# Editing a minibinder against a bacterial response regulator

Our target is a bacterial two-component system response regulator.

Target sequence: MNVNPELEIVIVEDNPNDAELLMRIFKKHNMVNNIVLLKDGEEAMDYFFGENGAVQVKPRVVILDLKLPKVNGIEILRKFKSDQRTKETPVVILTSSREEKDLKDAYSAGVNSYVIKPIKFADFAKVVSDLQLYWMLMNKPPVR

Starting binder: MTQDEIMDEVVREIVSKSPLNEREAKFVGVVVDYIFAQNEPMSREEIEELTRLVVDVVLEKRAKQ

Co-folded model of the target and the binder:
């Protein structure tokens, strides 16, 4: 009996250069074995919830852009955090948006980390310190 | 040396001298490489500063977990 390998990361990103960069870096450093790339918000909604709204997969972390075709990232985030089956899955927003409304909406919806691209040298300490990706990829926090 | 090669060398040097496990070392590499790609070319000293910062954050988070 075959068991599907554990899905580690889902990346939702419509910009092919940004998507390729993330995929190349994760591969180069051999950090994760199972990565899924989704290229727009409709693909993301179908992948996670299907046409009947059934949750189909549970990755360790979702890296999500906000400015996506078809279904935007805030809408996806709200769905993710409102559903008991997905609300505990960490979502890291990684976006070029600098709009205060997007930041406010994401935190109101319960995002785990909000990162604005490009990450400038002056901001690194705060961004890395807040990055939920470390915790999820390490798997076993000592206090638990 | 290319910029990427300089970055890789600096990360390797600092990580090898740090009390990181294998998965933590990979995570440092991912974060530094991604941030490096997001910025204008960095000097060796800037890459060192970034890498040490990421290592320090990883070690701090480990101590709190």
């Amino acid at each position: 009996m075959n068991v599907n390998p554990e899905l580690e990361i889902v990346i939702v990103e419509d910009n092919p250069n940004d998507a390729e960069l993330l995929m190349r870096i994760f591969k180069k450093h051999n950090m994760v074995n199972n990565i899924v790339l989704l290229k727009d918000g409709e693909e993301a909604m179908d992948y996670f919830f299907g046409e009947n709204g059934a949750v189909q997969v549970k990755p360790r972390v979702v890296i999500l852009d906000l400015k996506l075709p078809k279904v935007n990232g805030i809408e996806i985030l709200r769905k993710f955090k409102s559903d008991q089956r997905t609300k505990e899955t960490p979502v890291v927003i990684l976006t070029s948006s600098r709009e205060e409304k997007d930041l406010k909406d994401a935190y109101s919806a319960g995002v785990n980390s909000y990162v604005i691209k490009p990450i400038k040298f002056a901001d690194f300490a705060k961004v890395v310190s807040d990055l939920q990706l470390y915790w999820m990829l390490m798997n076993k926090p000592p206090v638990r | 040396m290319t910029q990427d090669e300089i970055m890789d060398e600096v990360v390797r040097e600092i990580v090898s001298k740090s009390p990181l496990n294998e998965r933590e070392a990979k995570f440092v590499g991912v974060v530094v490489d991604y941030i490096f790609a997001q910025n204008e070319p960095m000097s060796r000293e800037e890459i060192e500063e970034l890498t040490r910062l990421v290592v320090d954050v990883v070690l701090e988070k480990r101590a709190k977990q």

Every structure and binding effect here, however plausible, is a prediction rather than a measurement.

## The binder's second and third helices

We begin with A37L+E46I+R62Q. The binder's A37, in helix 2, rests against target L21, while E46 and R62, in helix 3, just graze target F121 and Y134. With these edits, the binder is predicted to bind far less avidly. No reliable complex emerges. Leucine might crowd L21, but we cannot single out one edit, and we keep the starting binder as the working design.

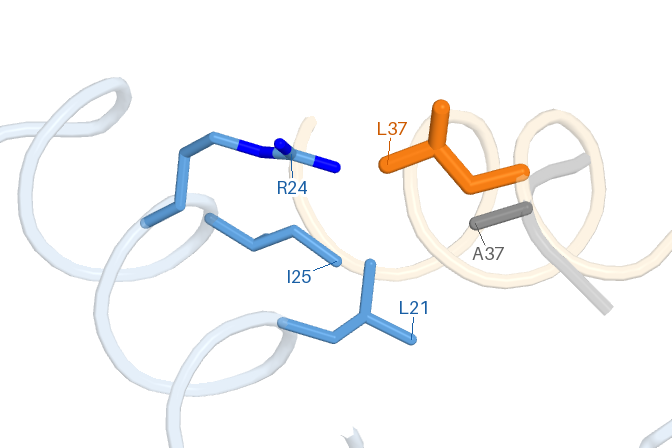
A37L near target L21, R24 and I25, with the old side chain gray, the new one orange and target residues blue. Each close-up shows one of several predicted models, with close polar atoms joined by dashes; the text counts only contacts that most of the models share.

Next comes D33E+L53F. The binder's D33 lies against target I25, forms a salt bridge with K28 and hydrogen-bonds to H29; its L53 meets target F124 and A125. If the binder undergoes these edits, its complex is predicted to form more readily. E33 keeps both polar links and now leans on K28, while F53 also reaches V128. Either the longer acid or the broader hydrophobic surface could be responsible. We carry both forward.

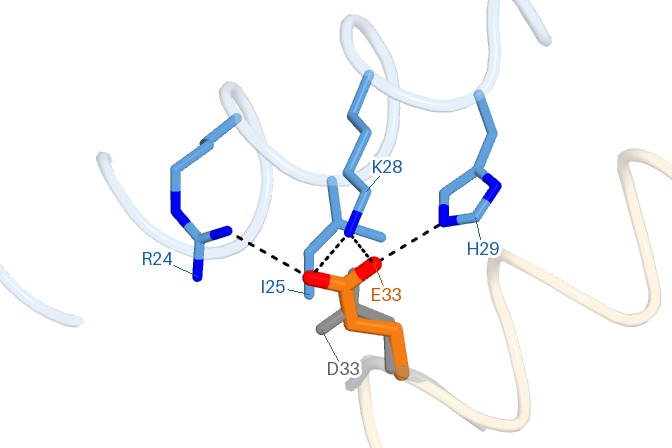
D33E beside target R24, I25, K28 and H29.

Now take E24D+E49S. In the working design, E24 touches target M138 and E49 touches target F124. As far as predicted binding goes, the pair is detrimental. Neither shorter side chain holds a lasting contact, so lost reach at one or both sites is a likely cause. We keep the glutamates.

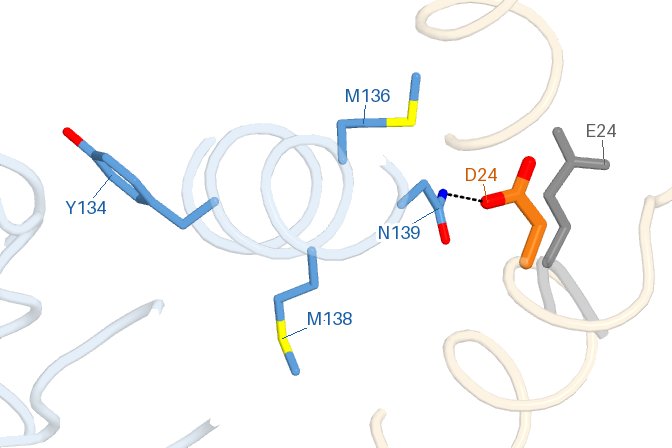
E24D near target Y134, M136, M138 and N139.

## Helix 3 and its neighbors

V57K changes a helix 3 valine that sits against target V128. With V57K, the binder is predicted to bind more avidly. The lysine touches both V128 and S129, and binder F27 picks up target M138. Perhaps this spot suits a side chain that can cover V128 while offering a polar tip to water. K57 joins the working design.

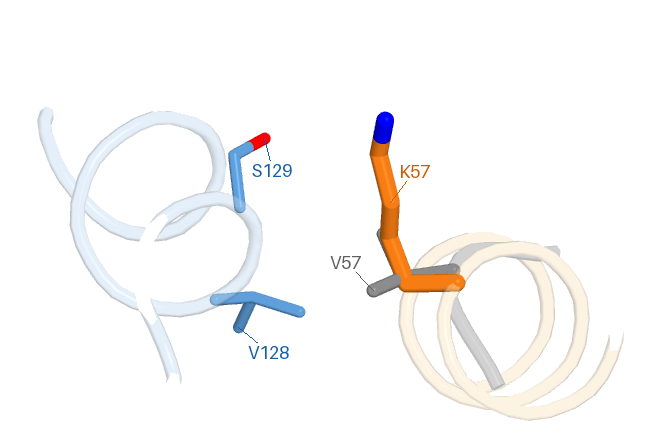
V57K beside target V128 and S129.

Our next mutant is A37V+E46Q+K61A. The binder's A37 meets target L21, E46 meets F121, and K61 lies along Y134 and W135. If the binder undergoes these edits, its complex is expected to form more readily. V37 and Q46 keep the same partners, while A61 only brushes L133. Several links disappear, including binder E33's salt bridge to target R24, so the contacts do not explain the gain. All three edits go forward.

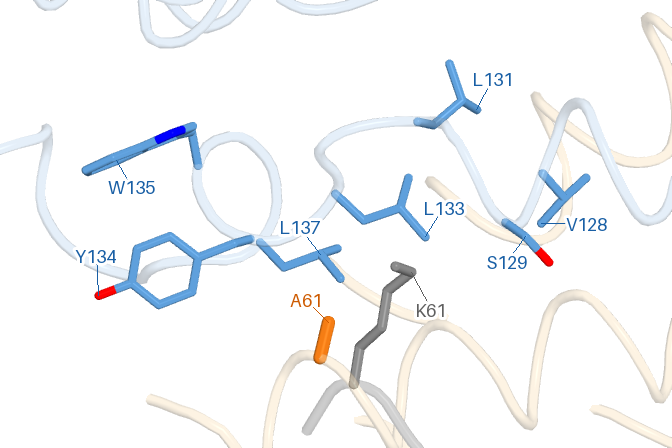
K61A near target L133, Y134, W135 and L137.

Consider Q38L+E49F+Q65H. The binder's Q38 rests on target P118 and hydrogen-bonds to the backbone of I119. Its E49 touches target F124, and the terminal Q65 skims L137. For predicted binding, this combination is severely detrimental. The mutant finds no dependable placement. Leucine cannot make glutamine's side-chain hydrogen bond, though this mutant alone cannot assign blame. We discard it.

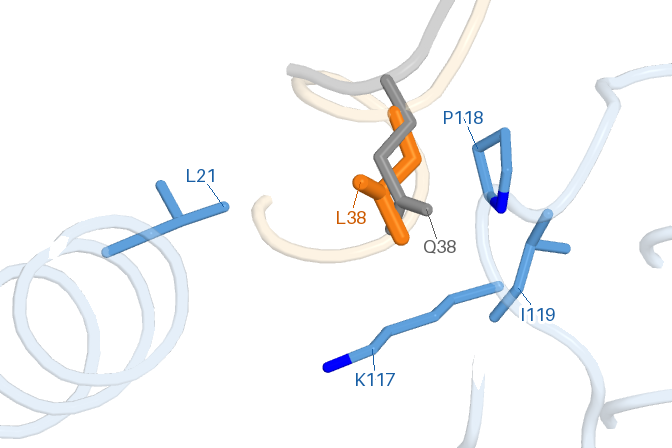
Q38L near target K117, P118 and I119, with the mutant laid onto the earlier design's pose.

Q46E+K57N restores the binder's original glutamate against target F121 and replaces the lysine that touches V128 and S129. With this pair, the binder is expected to bind much as before. E46 still meets F121, and N57 touches V128 and W135. Unless the effects cancel, position 46 accepts either side chain and position 57 needs no positive charge. The working design stands.

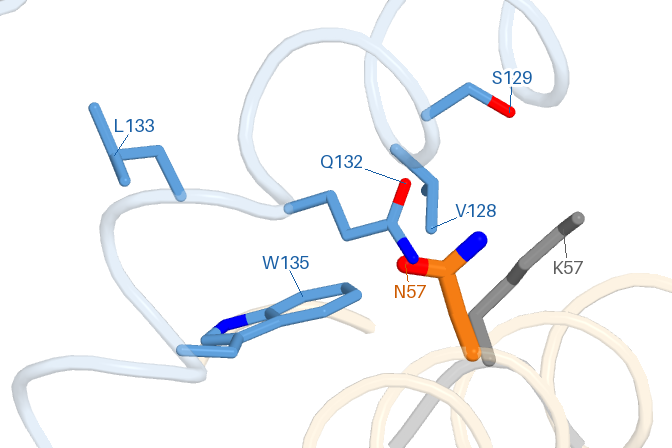
K57N near target V128, S129 and W135.

## The helix 2 face and the rim of the interface

Y34I replaces a binder tyrosine nestled among target L21, L22, I25, L94 and I119. If the binder undergoes Y34I, its complex is predicted to form less readily. Isoleucine retains L22 and I25 but loses the rest, and new contacts elsewhere do not compensate. The pocket seems to need the ring's reach and breadth, so Y34 stays.

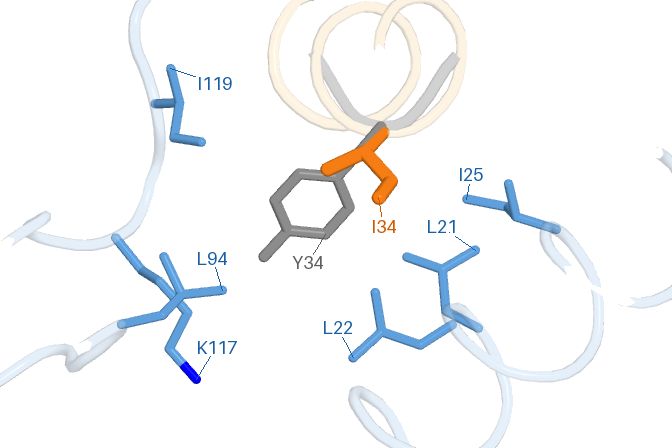
Y34I among target L21, L22, I25, L94 and I119.

Q65L alters the binder's last residue, which has only a glancing contact with target L137. As far as computed binding goes, Q65L is about neutral. Leucine finds no persistent partner, probably because a loose chain end is poorly placed to bury it. We keep Q65.

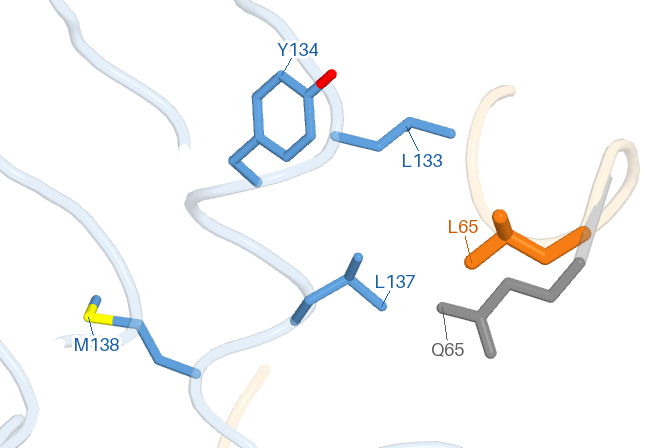
Q65L near target L133, Y134, L137 and M138.

Now for R23D+F27V. The binder's R23 hydrogen-bonds to the backbone of target M138 but sits near the like-charged R60. Its F27 rests against target L133 and M136. With these edits, the binder is predicted to bind about as avidly as before. D23 has no stable contact, and V27 touches L137 instead. Relief of repulsion might offset the losses, or this edge may simply contribute little. Neither edit is kept.

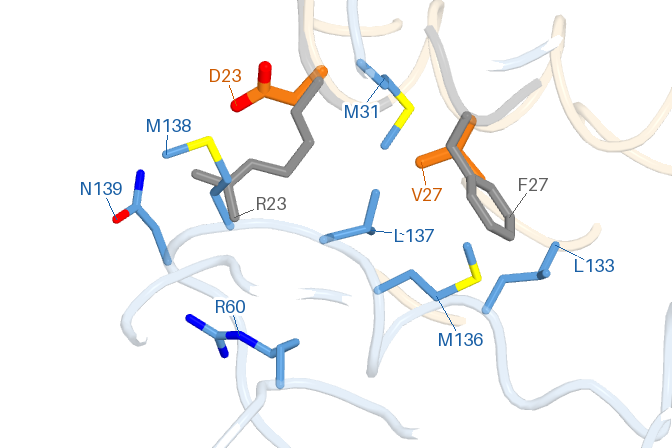
R23D+F27V near target R60, L133, M136, L137 and M138.

V37M lengthens the binder side chain facing target L21. If the binder undergoes V37M, its complex is expected to form less readily. Methionine still touches only L21, so the contact pattern offers no explanation. Space may be limited here, which would also fit the earlier mutant containing A37L. We keep valine.

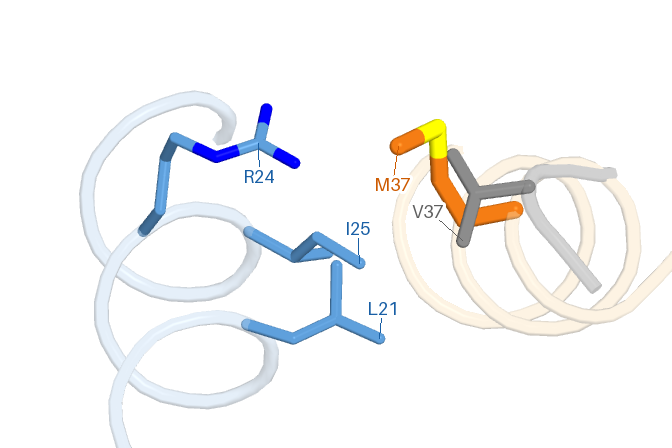
V37M beside target L21, R24 and I25.

Here is Q38L by itself, replacing the glutamine that lies on target P118 and bonds to the I119 backbone. For predicted binding, Q38L is strongly detrimental. No trustworthy complex is found, so this edit alone could account for the earlier result with E49F and Q65H. Leucine likely leaves a polar backbone group without its partner, a cost that extra hydrophobic surface cannot repay. Q38 stays.

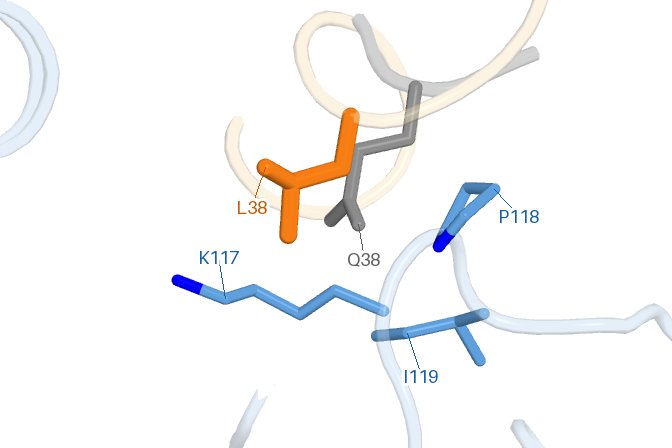
Q38L beside target K117, P118 and I119.

E24R reverses the charge of a binder residue that now only grazes target L137. With E24R, the binder is expected to bind just about as before. The arginine touches and hydrogen-bonds to target N139, while binder K26 loses some contact with target N30. An exposed hydrogen bond competes with water, which may be why it adds so little. We keep E24.

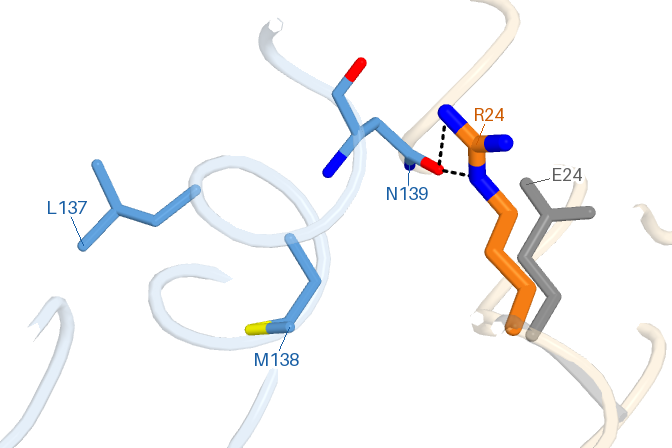
E24R near target L137, M138 and N139.

## Around the target's I25 and F124

V30M changes a binder valine enclosed by target I25, F26, H29 and M31. If the binder undergoes V30M, its complex is predicted to form far less readily. Methionine keeps the same neighbors, but binder K26 loses its hydrogen bond to the target N30 backbone. The longer side chain may overfill a snug site and nudge the helix away. We keep V30.

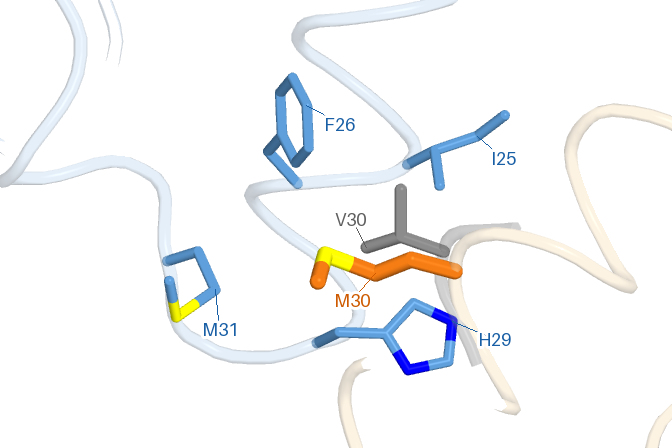
V30M among target I25, F26, H29 and M31.

K26Y+G29H+V30A edits the same stretch. The binder's K26 touches target N30 and M31 and bonds to the N30 backbone, its G29 backbone bonds to target H29, and V30 occupies the site we just saw. As far as modelled binding goes, these edits are highly detrimental. Both hydrogen bonds vanish, although the new tyrosine and histidine touch target H29. Alanine loses target I25 and F26, and binder D8 loses its salt bridge to target K28. An underfilled site and added bulk nearby could each contribute. We take none of these edits.

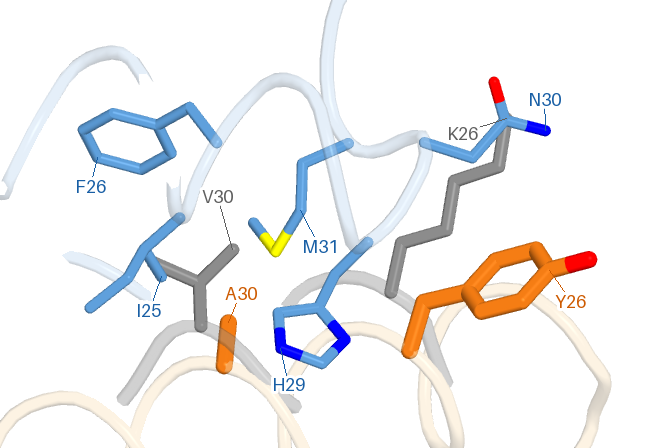
K26Y and V30A near target I25, F26, H29, N30 and M31.

In L50Y+Q65R, we replace the helix 3 leucine against target F124 and the terminal glutamine that brushes L137. With this pair, the binder is predicted to bind much less avidly. Y50 touches target F121 and F124, but binder N39, Q46 and E49 lose contact with target K120, F121 and F124, respectively. R65 merely skims N139. Since position 65 tolerates leucine, the bulky tyrosine is the likelier cause, though it is not tested alone. The working design is unchanged.

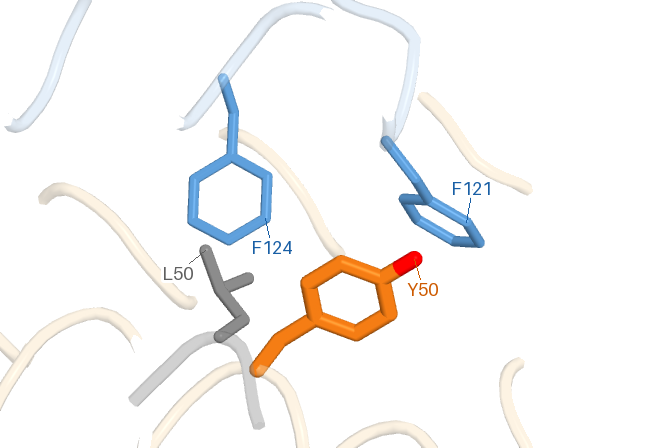
L50Y beside target F121 and F124.

Take D8S+E24V+Y34R. The binder's D8, in helix 1, forms a salt bridge with target K28, E24 grazes target L137, and Y34 fills its hydrophobic pocket. If the binder undergoes these edits, its complex is expected to form far less readily. No credible arrangement emerges. Burying arginine's charge among hydrophobic residues is a plausible cause, though the lost salt bridge or the edit at 24 may also matter. We set this mutant aside.

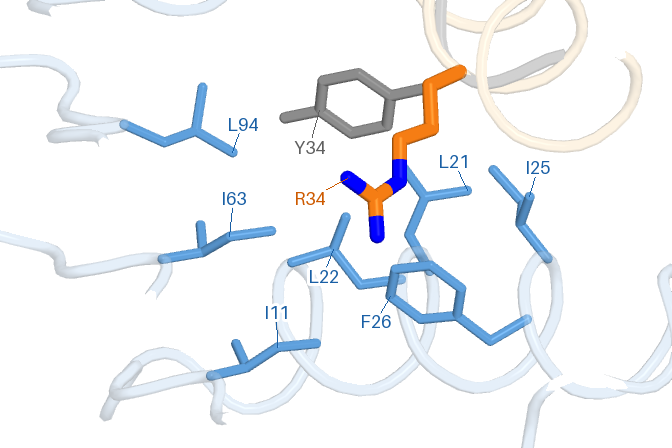
Y34R near target L21, L22, I25 and L94, with the mutant laid onto the earlier design's pose.

## What this target wants from a binder

The best design carries D33E+A37V+E46Q+L53F+V57K+K61A. It is predicted to bind far better than the starting binder, and its interface is modelled with confidence.

Final binder: MTQDEIMDEVVREIVSKSPLNEREAKFVGVVVEYIFVQNEPMSREQIEELTRFVVDKVLEARAKQ

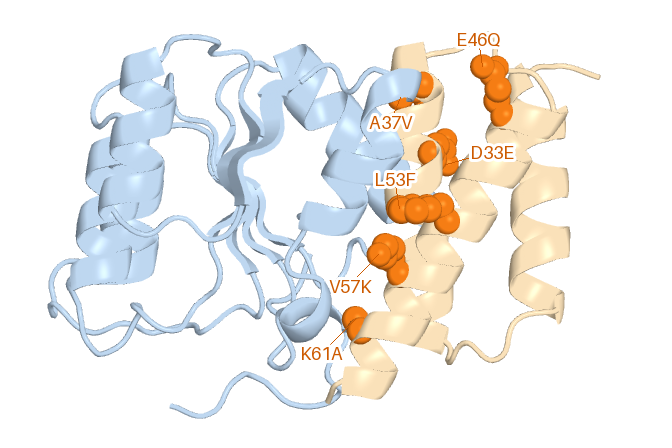
The final complex, with the target pale blue, the binder pale orange and side chains that differ from the start as orange spheres.

On the binder's helix 2, the predictions favor a compact valine at 30, a large aromatic at 34 for the pocket around target L22 and L94, and a small hydrophobic residue at 37. They favor glutamine at 38, bonded to the target's I119 backbone. The best design also keeps polar links from binder D8 and E33 to target K28, and from binder K26 and N39 to the target's backbone, though none is tested alone.

On helix 3, they favor hydrophobic cover for target F124, A125 and V128, supplied by binder L50, F53 and V54, with a polar-tipped residue such as lysine at 57. Binder positions 23, 24, 27, 46 and 65 appear more tolerant.

The predictions argue against longer side chains at binder positions 30 and 37, a smaller one at 34, and giving up the hydrogen bond at 38. Less certainly, they discourage charge at 34, bulk at 50, and shortening 24 and 49 together.